# Fitting a helical minibinder to Centruroides NPC2

The target is NPC intracellular cholesterol transporter 2 (NPC2) from Centruroides: MGKHINYLLGFFTFIFIFTWINAESPTAIPCRGSSQSARNVTIDVSGCTNTTRCPLIRGSSHIVTVSFIPTKNSSSNVNRRIYGVFHGLPIPYGRSEKICENARDEFNSTCKETKGLIADRKYTYNSVFPVQPFFPSLALNVRYQFTDGKNPIVCVELPVQIVSRH

The starting design is an 84-residue minibinder: SWKKIREKLEAVKGLSPEEQEKRLKEIKEELKKMEQQNGSEAAIMVMDLLDKALKASSEEKFNRAMKAALDLVAKYAKEEEAAQ

Predicted starting complex, target first:
Amino acid sequence: MGKHINYLLGFFTFIFIFTWINAESPTAIPCRGSSQSARNVTIDVSGCTNTTRCPLIRGSSHIVTVSFIPTKNSSSNVNRRIYGVFHGLPIPYGRSEKICENARDEFNSTCKETKGLIADRKYTYNSVFPVQPFFPSLALNVRYQFTDGKNPIVCVELPVQIVSRH
Amino acid sequence: SWKKIREKLEAVKGLSPEEQEKRLKEIKEELKKMEQQNGSEAAIMVMDLLDKALKASSEEKFNRAMKAALDLVAKYAKEEEAAQ
């Protein structure tokens, strides 16, 4: 009795958490003028529900989740770049990072374990997005871009508003 | 000081293209010193916008980059004054 109940409760909890993360991206915007090869691309930011512009609290961190289905196999050297898009101009934020340790397919294998993204598998990429305290209050778009060399995979934007905790 | 940077950047308006290029390069060097002294990532963001202005292929692209730089610097200057 107890073992079976514990497995069922854990399973429902895991599904609920996963579903919540993936359900929160009606505001994702494809990047203007940029091609991407993946389909079903979504982006979600913790604390962003049913809003036209996600609040990002300066001096705190948010969890960013990108879900996508690549249409081609990739190398293991898929890079993520983050930009703040202000007045239509992409401003680099932070350094380029490889995604494959933090991108998991629907079988819970990392992109690193499979030595690249596998076409037609759903991937979920999670990262911590620190909001620097030096940011002024701005309305802008945050752009997440995944590339394999010069080959674009994902490019999505999310409207945000930088806010203070008080 | 972000107030000084804002004033210098506003003074670029109306200069010849050659004078604009010289002044923008001078402002970039001042921002580089701010980054080196204070670890200012804000200075890095403004320097990137000035690079976009210096590399602009049209007057429209130049003006857009300059407007973005001025708006960003004005916000930093306002927050700096409020902290004093």

The target site combines a stretch of strand and loop from Phe86 to Pro92 with a largely nonpolar loop from Phe134 to Leu138, and Arg58 adds a positive charge nearby. The binder meets this surface with helices 3 and 4.

All structures here are predicted, and the verdicts on binding are computed from them rather than measured. Each variant is made from, and compared with, the best design so far, called the baseline.

## The rim of the interface

Should Lys52→Pro with Glu79→Ile be considered a gain-of-binding variant?

Result: No, predicted binding falls sharply. In the baseline, binder Lys52 rests against target Leu89, while binder Glu79 forms a salt bridge with target Arg58 and a hydrogen bond to the backbone of target Ser137. The variant cannot be placed reliably. Proline may distort helix 3, and isoleucine cannot make either polar bond.

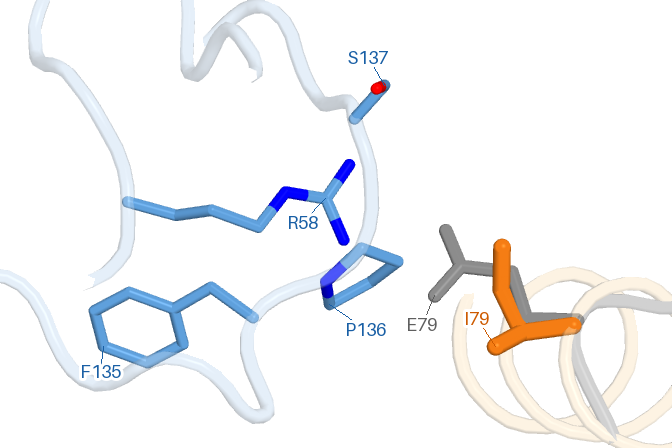
Glu79→Ile on the baseline pose, with the old side chain gray, the new one orange, and target Arg58, Phe135, Pro136 and Ser137 blue. Here and below, any dashes link polar atoms that lie close in one sampled model; the text goes by what most predictions agree on, which may be fewer bonds.

Does combining Trp2→Phe, Ala42→Met, Arg64→Gln and Ala68→Asn strengthen binding?

Result: No, modelled binding gets much weaker. Binder Arg64 and Ala68 normally meet target His87, binder Ala42 grazes target Phe134, and binder Trp2, on helix 1, makes no lasting contact. No dependable complex emerges. Larger side chains may crowd the alanine positions, though no single substitution can be blamed.

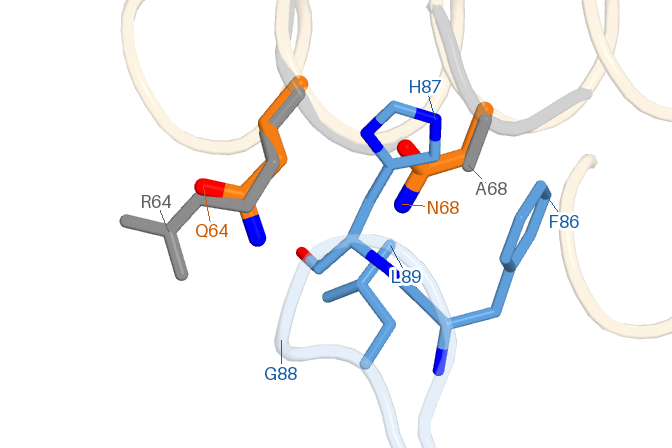
Arg64→Gln and Ala68→Asn on the baseline pose, beside target Phe86, His87, Gly88 and Leu89.

True or false: the variant with Lys52→Leu and Arg64→Ser binds less tightly than the baseline does.

Result: True, it is predicted to bind less tightly. Both original side chains reach target Leu89, and binder Arg64 also lies against target His87. The new arrangement is uncertain, but serine is probably too short to cover the same surface as arginine.

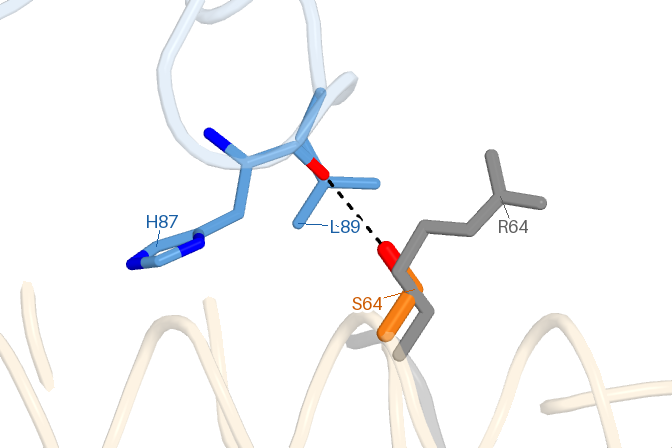
Arg64→Ser beside target His87 and Leu89.

## The central faces of helices 3 and 4

Before Asp71→Leu goes on the order sheet, does it hurt binding?

Result: Yes, predicted binding suffers badly. Binder Asp71, on helix 4, sits against target Phe86 and hydrogen-bonds to target His87. With leucine, the binder finds no convincing position. Leucine could suit the phenylalanine but cannot bond to the histidine, which suggests that the polar interaction matters.

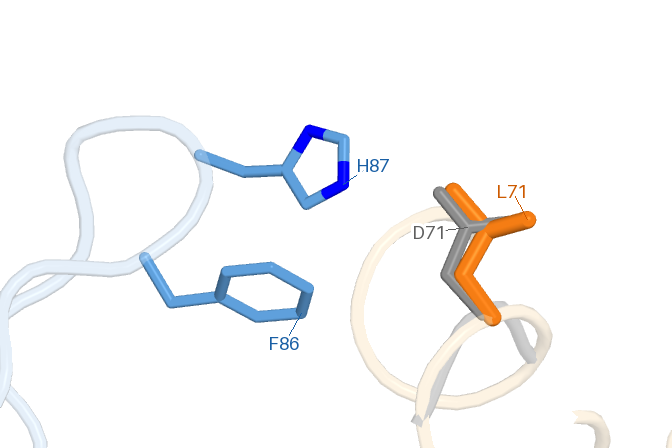
Asp71→Leu on the baseline pose, with target Phe86 and His87.

If Met45→Tyr is made, would you call the result a stronger or weaker binder?

Result: Much weaker, by prediction. Binder Met45, on helix 3, nestles against target Phe134 and Phe135, and the variant has no trustworthy placement. Flexible methionine can bend around aromatic rings, whereas a rigid tyrosine may not fit.

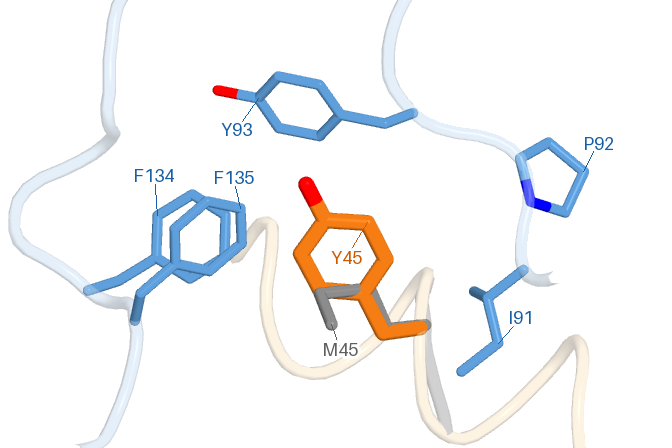
Met45→Tyr on the baseline pose, among target Ile91, Pro92, Tyr93, Phe134 and Phe135.

## Along helix 4

Do Leu72→Lys, Lys75→Arg, Tyr76→Arg and Glu79→Ser together make a gain-of-binding variant?

Result: No, the computed loss of binding is large. All four original residues touch target Pro136, and their replacements leave the complex unresolved. Adding positive charge beside a nonpolar loop while removing the partner of target Arg58 is a plausible cause.

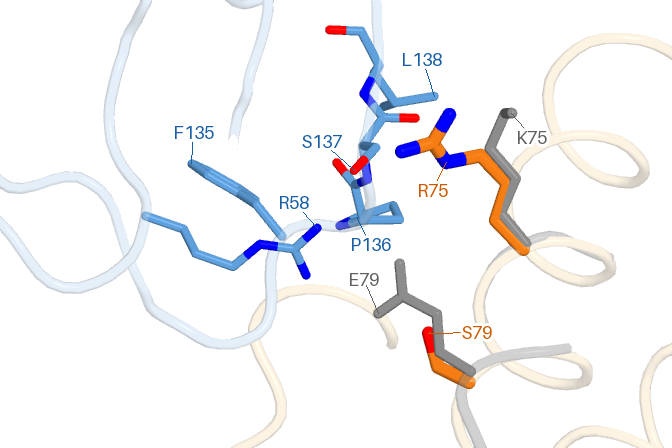
Lys75→Arg and Glu79→Ser on the baseline pose, near target Arg58, Pro136, Ser137 and Leu138.

Does Lys61→Leu strengthen binding to the target?

Result: Yes, it strengthens predicted binding and enters the baseline. Neither side chain at binder position 61 contacts the target consistently, and binder Glu41 and Met45 actually lose touch with target Phe134. The contacts do not explain this gain.

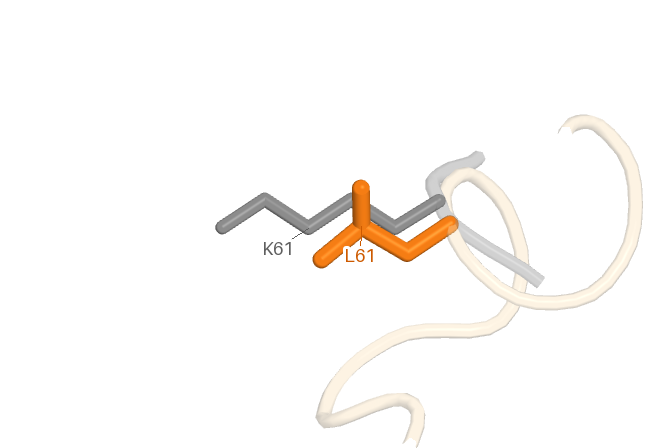
Lys61→Leu, with no target residue close enough to draw.

True or false: the variant with Asp71→Gly and Glu79→Ala binds less tightly than the baseline does.

Result: True, it is expected to bind far less tightly. Its placement is unclear, but the new residues cannot keep the hydrogen bond to target His87 or the salt bridge to target Arg58. Glycine may also loosen helix 4.

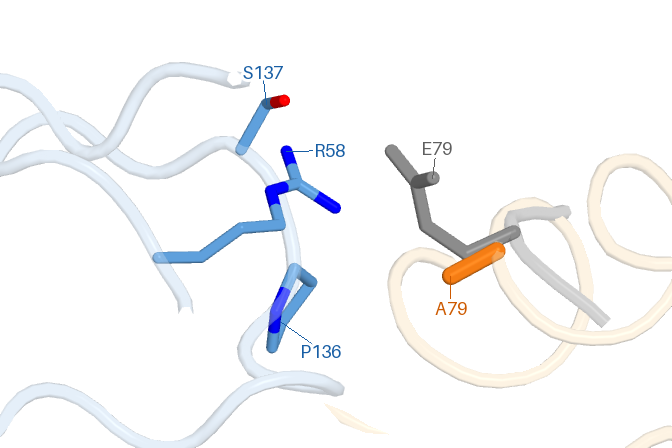
Glu79→Ala on the baseline pose, with target Arg58, Pro136 and Ser137.

Suppose you are about to order Lys67→Gln with Tyr76→Phe: does the pair hurt binding?

Result: No, it helps in the model, and both substitutions are carried forward. Binder Gln67 only brushes target His87, which the lysine contacts more fully. The ring at binder position 76 stays on target Pro136 but trades target Phe135 for Phe134, which binder Glu41, Ala42 and Met45 now also engage. Losing the hydroxyl may let this nonpolar patch close up, although either substitution could be responsible.

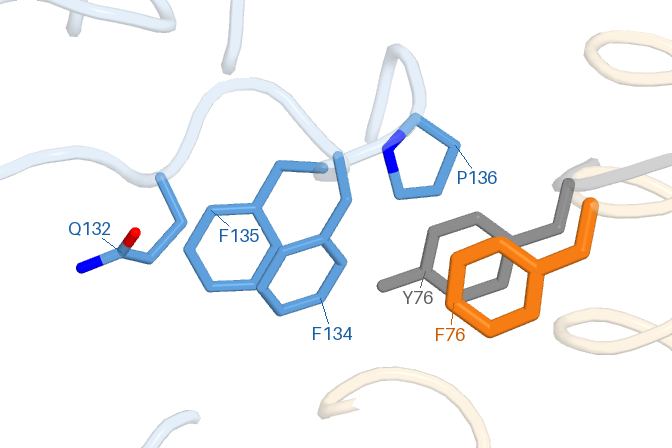
Tyr76→Phe beside target Gln132, Phe134, Phe135 and Pro136.

Would you call the Ala68→Gly variant a stronger or weaker binder?

Result: Weaker, and the predicted drop is large. Binder Ala68 fits against target Phe86 and His87, which glycine hardly reaches. Elsewhere, binder Met45 loses target Phe134, while binder Glu79 regains target Pro136. The alanine methyl group probably both fills a small space and steadies the helix.

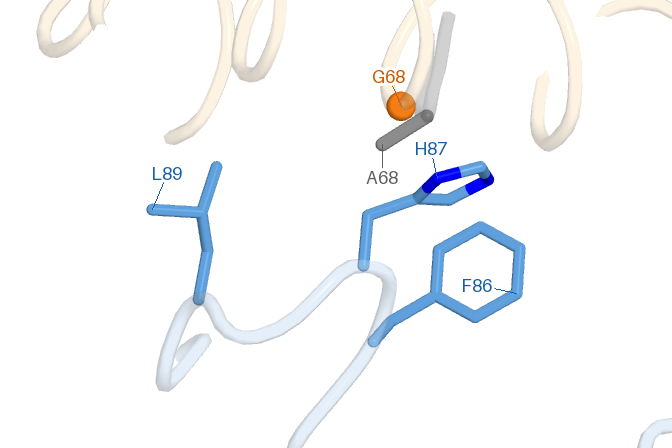
Ala68→Gly near target Phe86, His87 and Leu89.

## In and around the nonpolar patch

Should the combination of Met45→Phe, Asp48→His, Arg64→Asp and Phe76→His count as a gain-of-binding variant?

Result: No, it loses heavily in predicted binding. In the baseline, these residues cover target His87, Leu89, Ile91, Pro92 and Phe134 through Pro136. The variant yields no reliable pose. A rigid ring at binder position 45, a reversed charge at 64 and a more polar ring at 76 could each contribute.

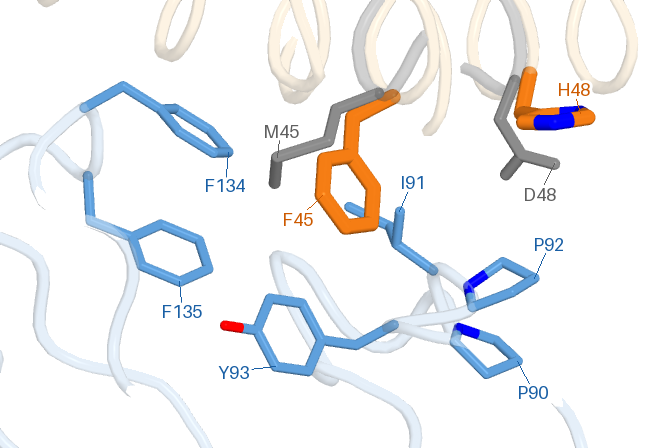
Met45→Phe and Asp48→His on the baseline pose, near target Ile91, Pro92, Phe134 and Phe135.

Do Leu49→Gln, Ala65→Met, Lys75→Gln and Glu79→Ser together strengthen binding?

Result: No, computed binding gets far weaker. Binder Leu49 normally meets target Ile91, binder Ala65 skims target Leu89, and binder Lys75 and Glu79 bond to target Ser137 and Arg58, respectively. The new contacts are uncertain. A polar glutamine facing target Ile91 and the missing salt bridge are both reasonable suspects.

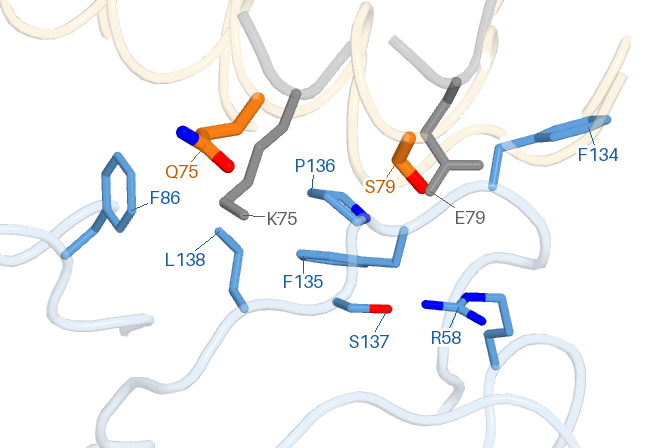
Lys75→Gln and Glu79→Ser near target Arg58, Pro136, Ser137 and Leu138.

True or false: the Phe62→Leu variant binds less tightly than the baseline does.

Result: False; predicted binding is roughly equal, and the baseline stays as it is. Neither residue at this helix 4 position has a persistent target contact, so exchanging one nonpolar side chain for another appears to matter little.

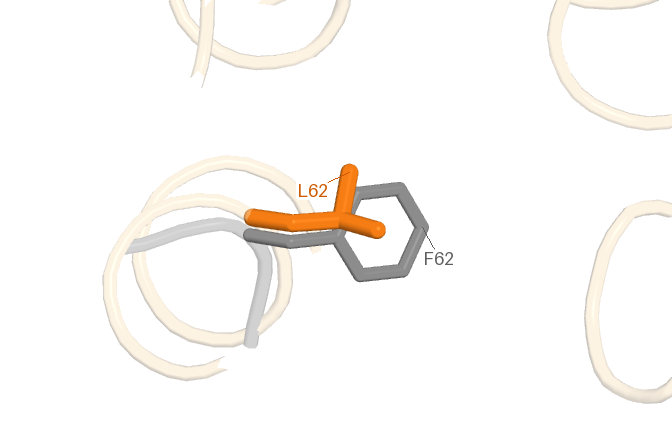
Phe62→Leu, with no target residue near enough to show.

Before ordering Leu72→Val, should you expect it to hurt binding?

Result: Yes, modelled binding suffers greatly. Binder Leu72 lightly touches target Phe86, Pro136 and Leu138, whereas valine settles against Phe86 alone. Binder Met45 shifts from target Ile91 to Pro136, and binder Lys52 and Arg64 lose packing against target Pro90 and His87, respectively. The shorter, branched side chain seems to alter how both helices sit.

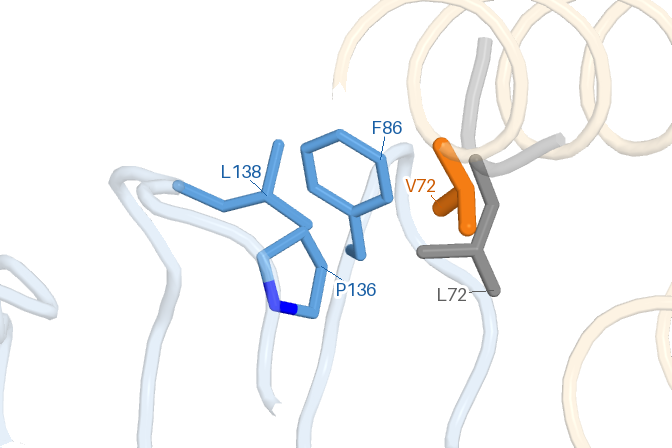
Leu72→Val with target Phe86, Pro136 and Leu138.

With Leu49→Phe and Leu72→Asn, is the binder stronger or weaker?

Result: Far weaker, according to the prediction. Binder Leu49 lies against target Ile91, and binder Leu72 just reaches target Phe86, Pro136 and Leu138. No clear binding mode remains. Phenylalanine may overfill the first space, while asparagine brings a polar group into the second.

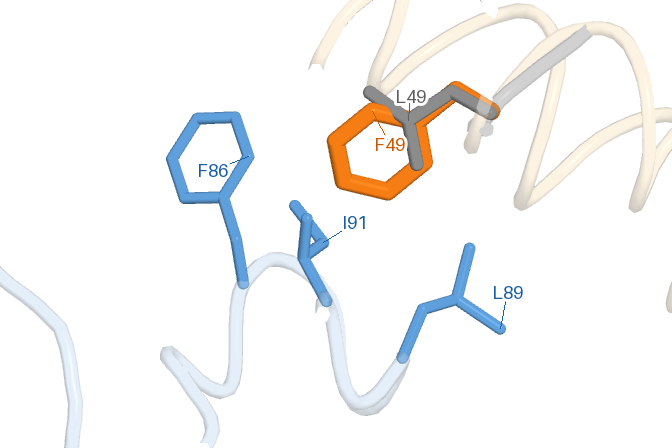
Leu49→Phe on the baseline pose, beside target Phe86, Leu89 and Ile91.

Should Met45→Val be considered a gain-of-binding variant?

Result: No, predicted binding drops steeply. Binder Met45 spans target Ile91, Phe134 and Phe135, but valine retains only Ile91. Binder Lys52 also loses packing against target Pro90, though binder Leu72 gains target Pro136. Taken with the tyrosine variant, this suggests that position 45 needs both reach and flexibility.

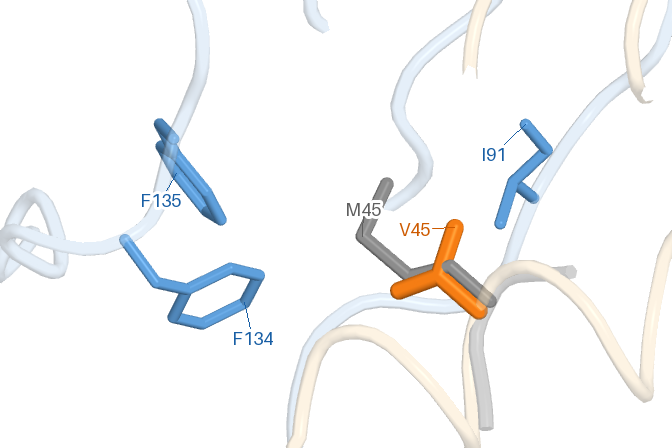
Met45→Val with target Ile91, Phe134 and Phe135.

## Beside the target's exposed backbone

Does Lys75→Met strengthen binding to the target?

Result: No, computed binding stays about the same, so lysine remains. Methionine keeps the contacts with target Pro136 and Leu138 but gives up the hydrogen bond to the backbone of target Ser137. The long nonpolar part of the side chain may matter more here than its charged tip.

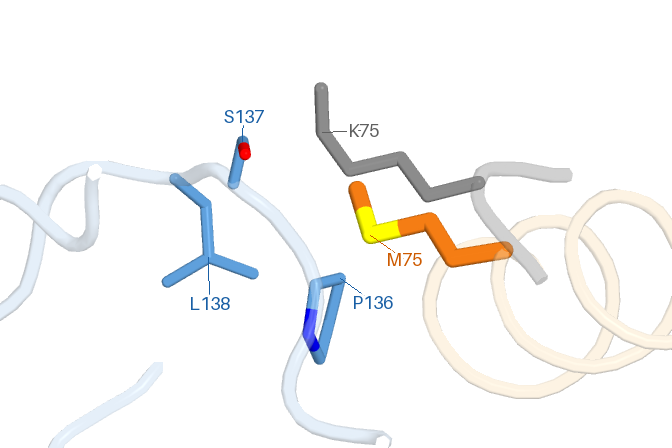
Lys75→Met beside target Pro136, Ser137 and Leu138.

True or false: the variant with Asp48→Thr, Lys52→His, Phe62→Leu and Leu70→Ile binds less tightly than the baseline does.

Result: False; it is predicted to bind more tightly and becomes the baseline. Binder His52 preserves the lysine's contacts with target Leu89 and Pro90, including the hydrogen bond to the Pro90 backbone. Binder Thr48 skims target Pro90 through Pro92, replacing aspartate's firmer contact with Pro92. Binder Arg64 leaves target Leu89 and gains a hydrogen bond to the backbone of target His87, while binder positions 62 and 70 still lack regular target contacts. The new bond may help, but no one substitution can take the credit.

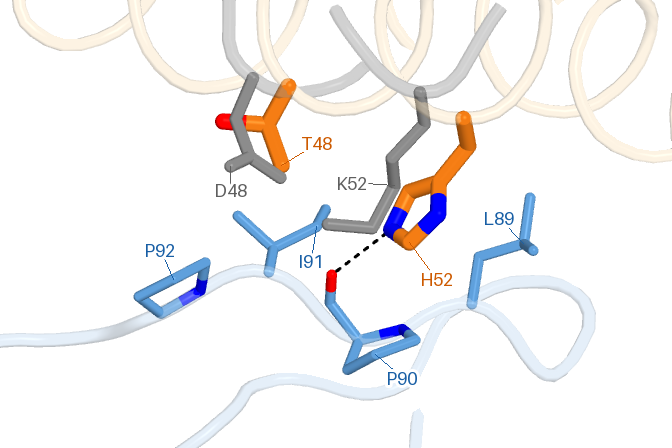
Lys52→His and Asp48→Thr along target Leu89, Pro90, Ile91 and Pro92.

## The whole interface

The best design overall carries Asp48→Thr, Lys52→His, Lys61→Leu, Phe62→Leu, Lys67→Gln, Leu70→Ile and Tyr76→Phe. Its interface is modelled with confidence, and its predicted binding is far better than the starting design's.

Its sequence is: SWKKIREKLEAVKGLSPEEQEKRLKEIKEELKKMEQQNGSEAAIMVMTLLDHALKASSEELLNRAMQAAIDLVAKFAKEEEAAQ

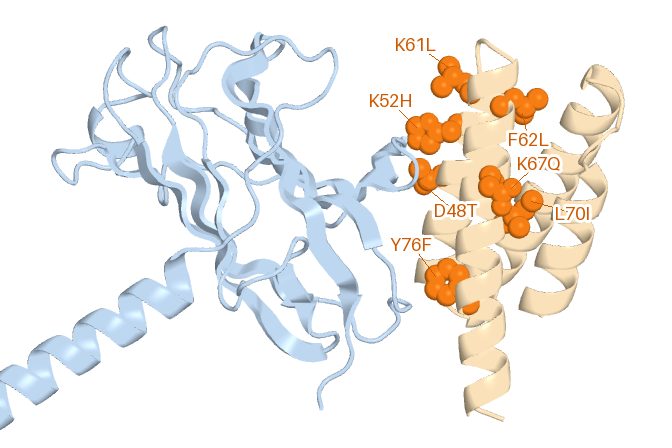
The final complex, with the target pale blue, the binder pale orange and side chains that differ from the start as orange spheres.

The predictions favor a closely fitted nonpolar center on the binder. Long, flexible Met45 bridges target Ile91, Phe134 and Phe135, small Ala68 meets target Phe86 and His87, and Leu72 reaches target Leu138. Binder Leu49 and Phe76 extend this surface over target Leu89 and Pro136, although neither is tested alone.

Around that center, the predictions favor specific polar partners, most clearly binder Asp71 for target His87. Combined variants give less direct support for binder Arg64 beside the same histidine, a hydrogen-bond donor at binder position 52 for the backbone of target Pro90, and binder Glu79 opposite target Arg58. Binder position 75 accepts lysine or methionine, and leucine is preferred to lysine at 61 for reasons the contacts leave open.

The binder changes to avoid, on these predictions, are aromatic or short side chains at 45, shorter or polar ones at 72, loss of the hydrogen bond at 71, and glycine or proline within the contacting helices.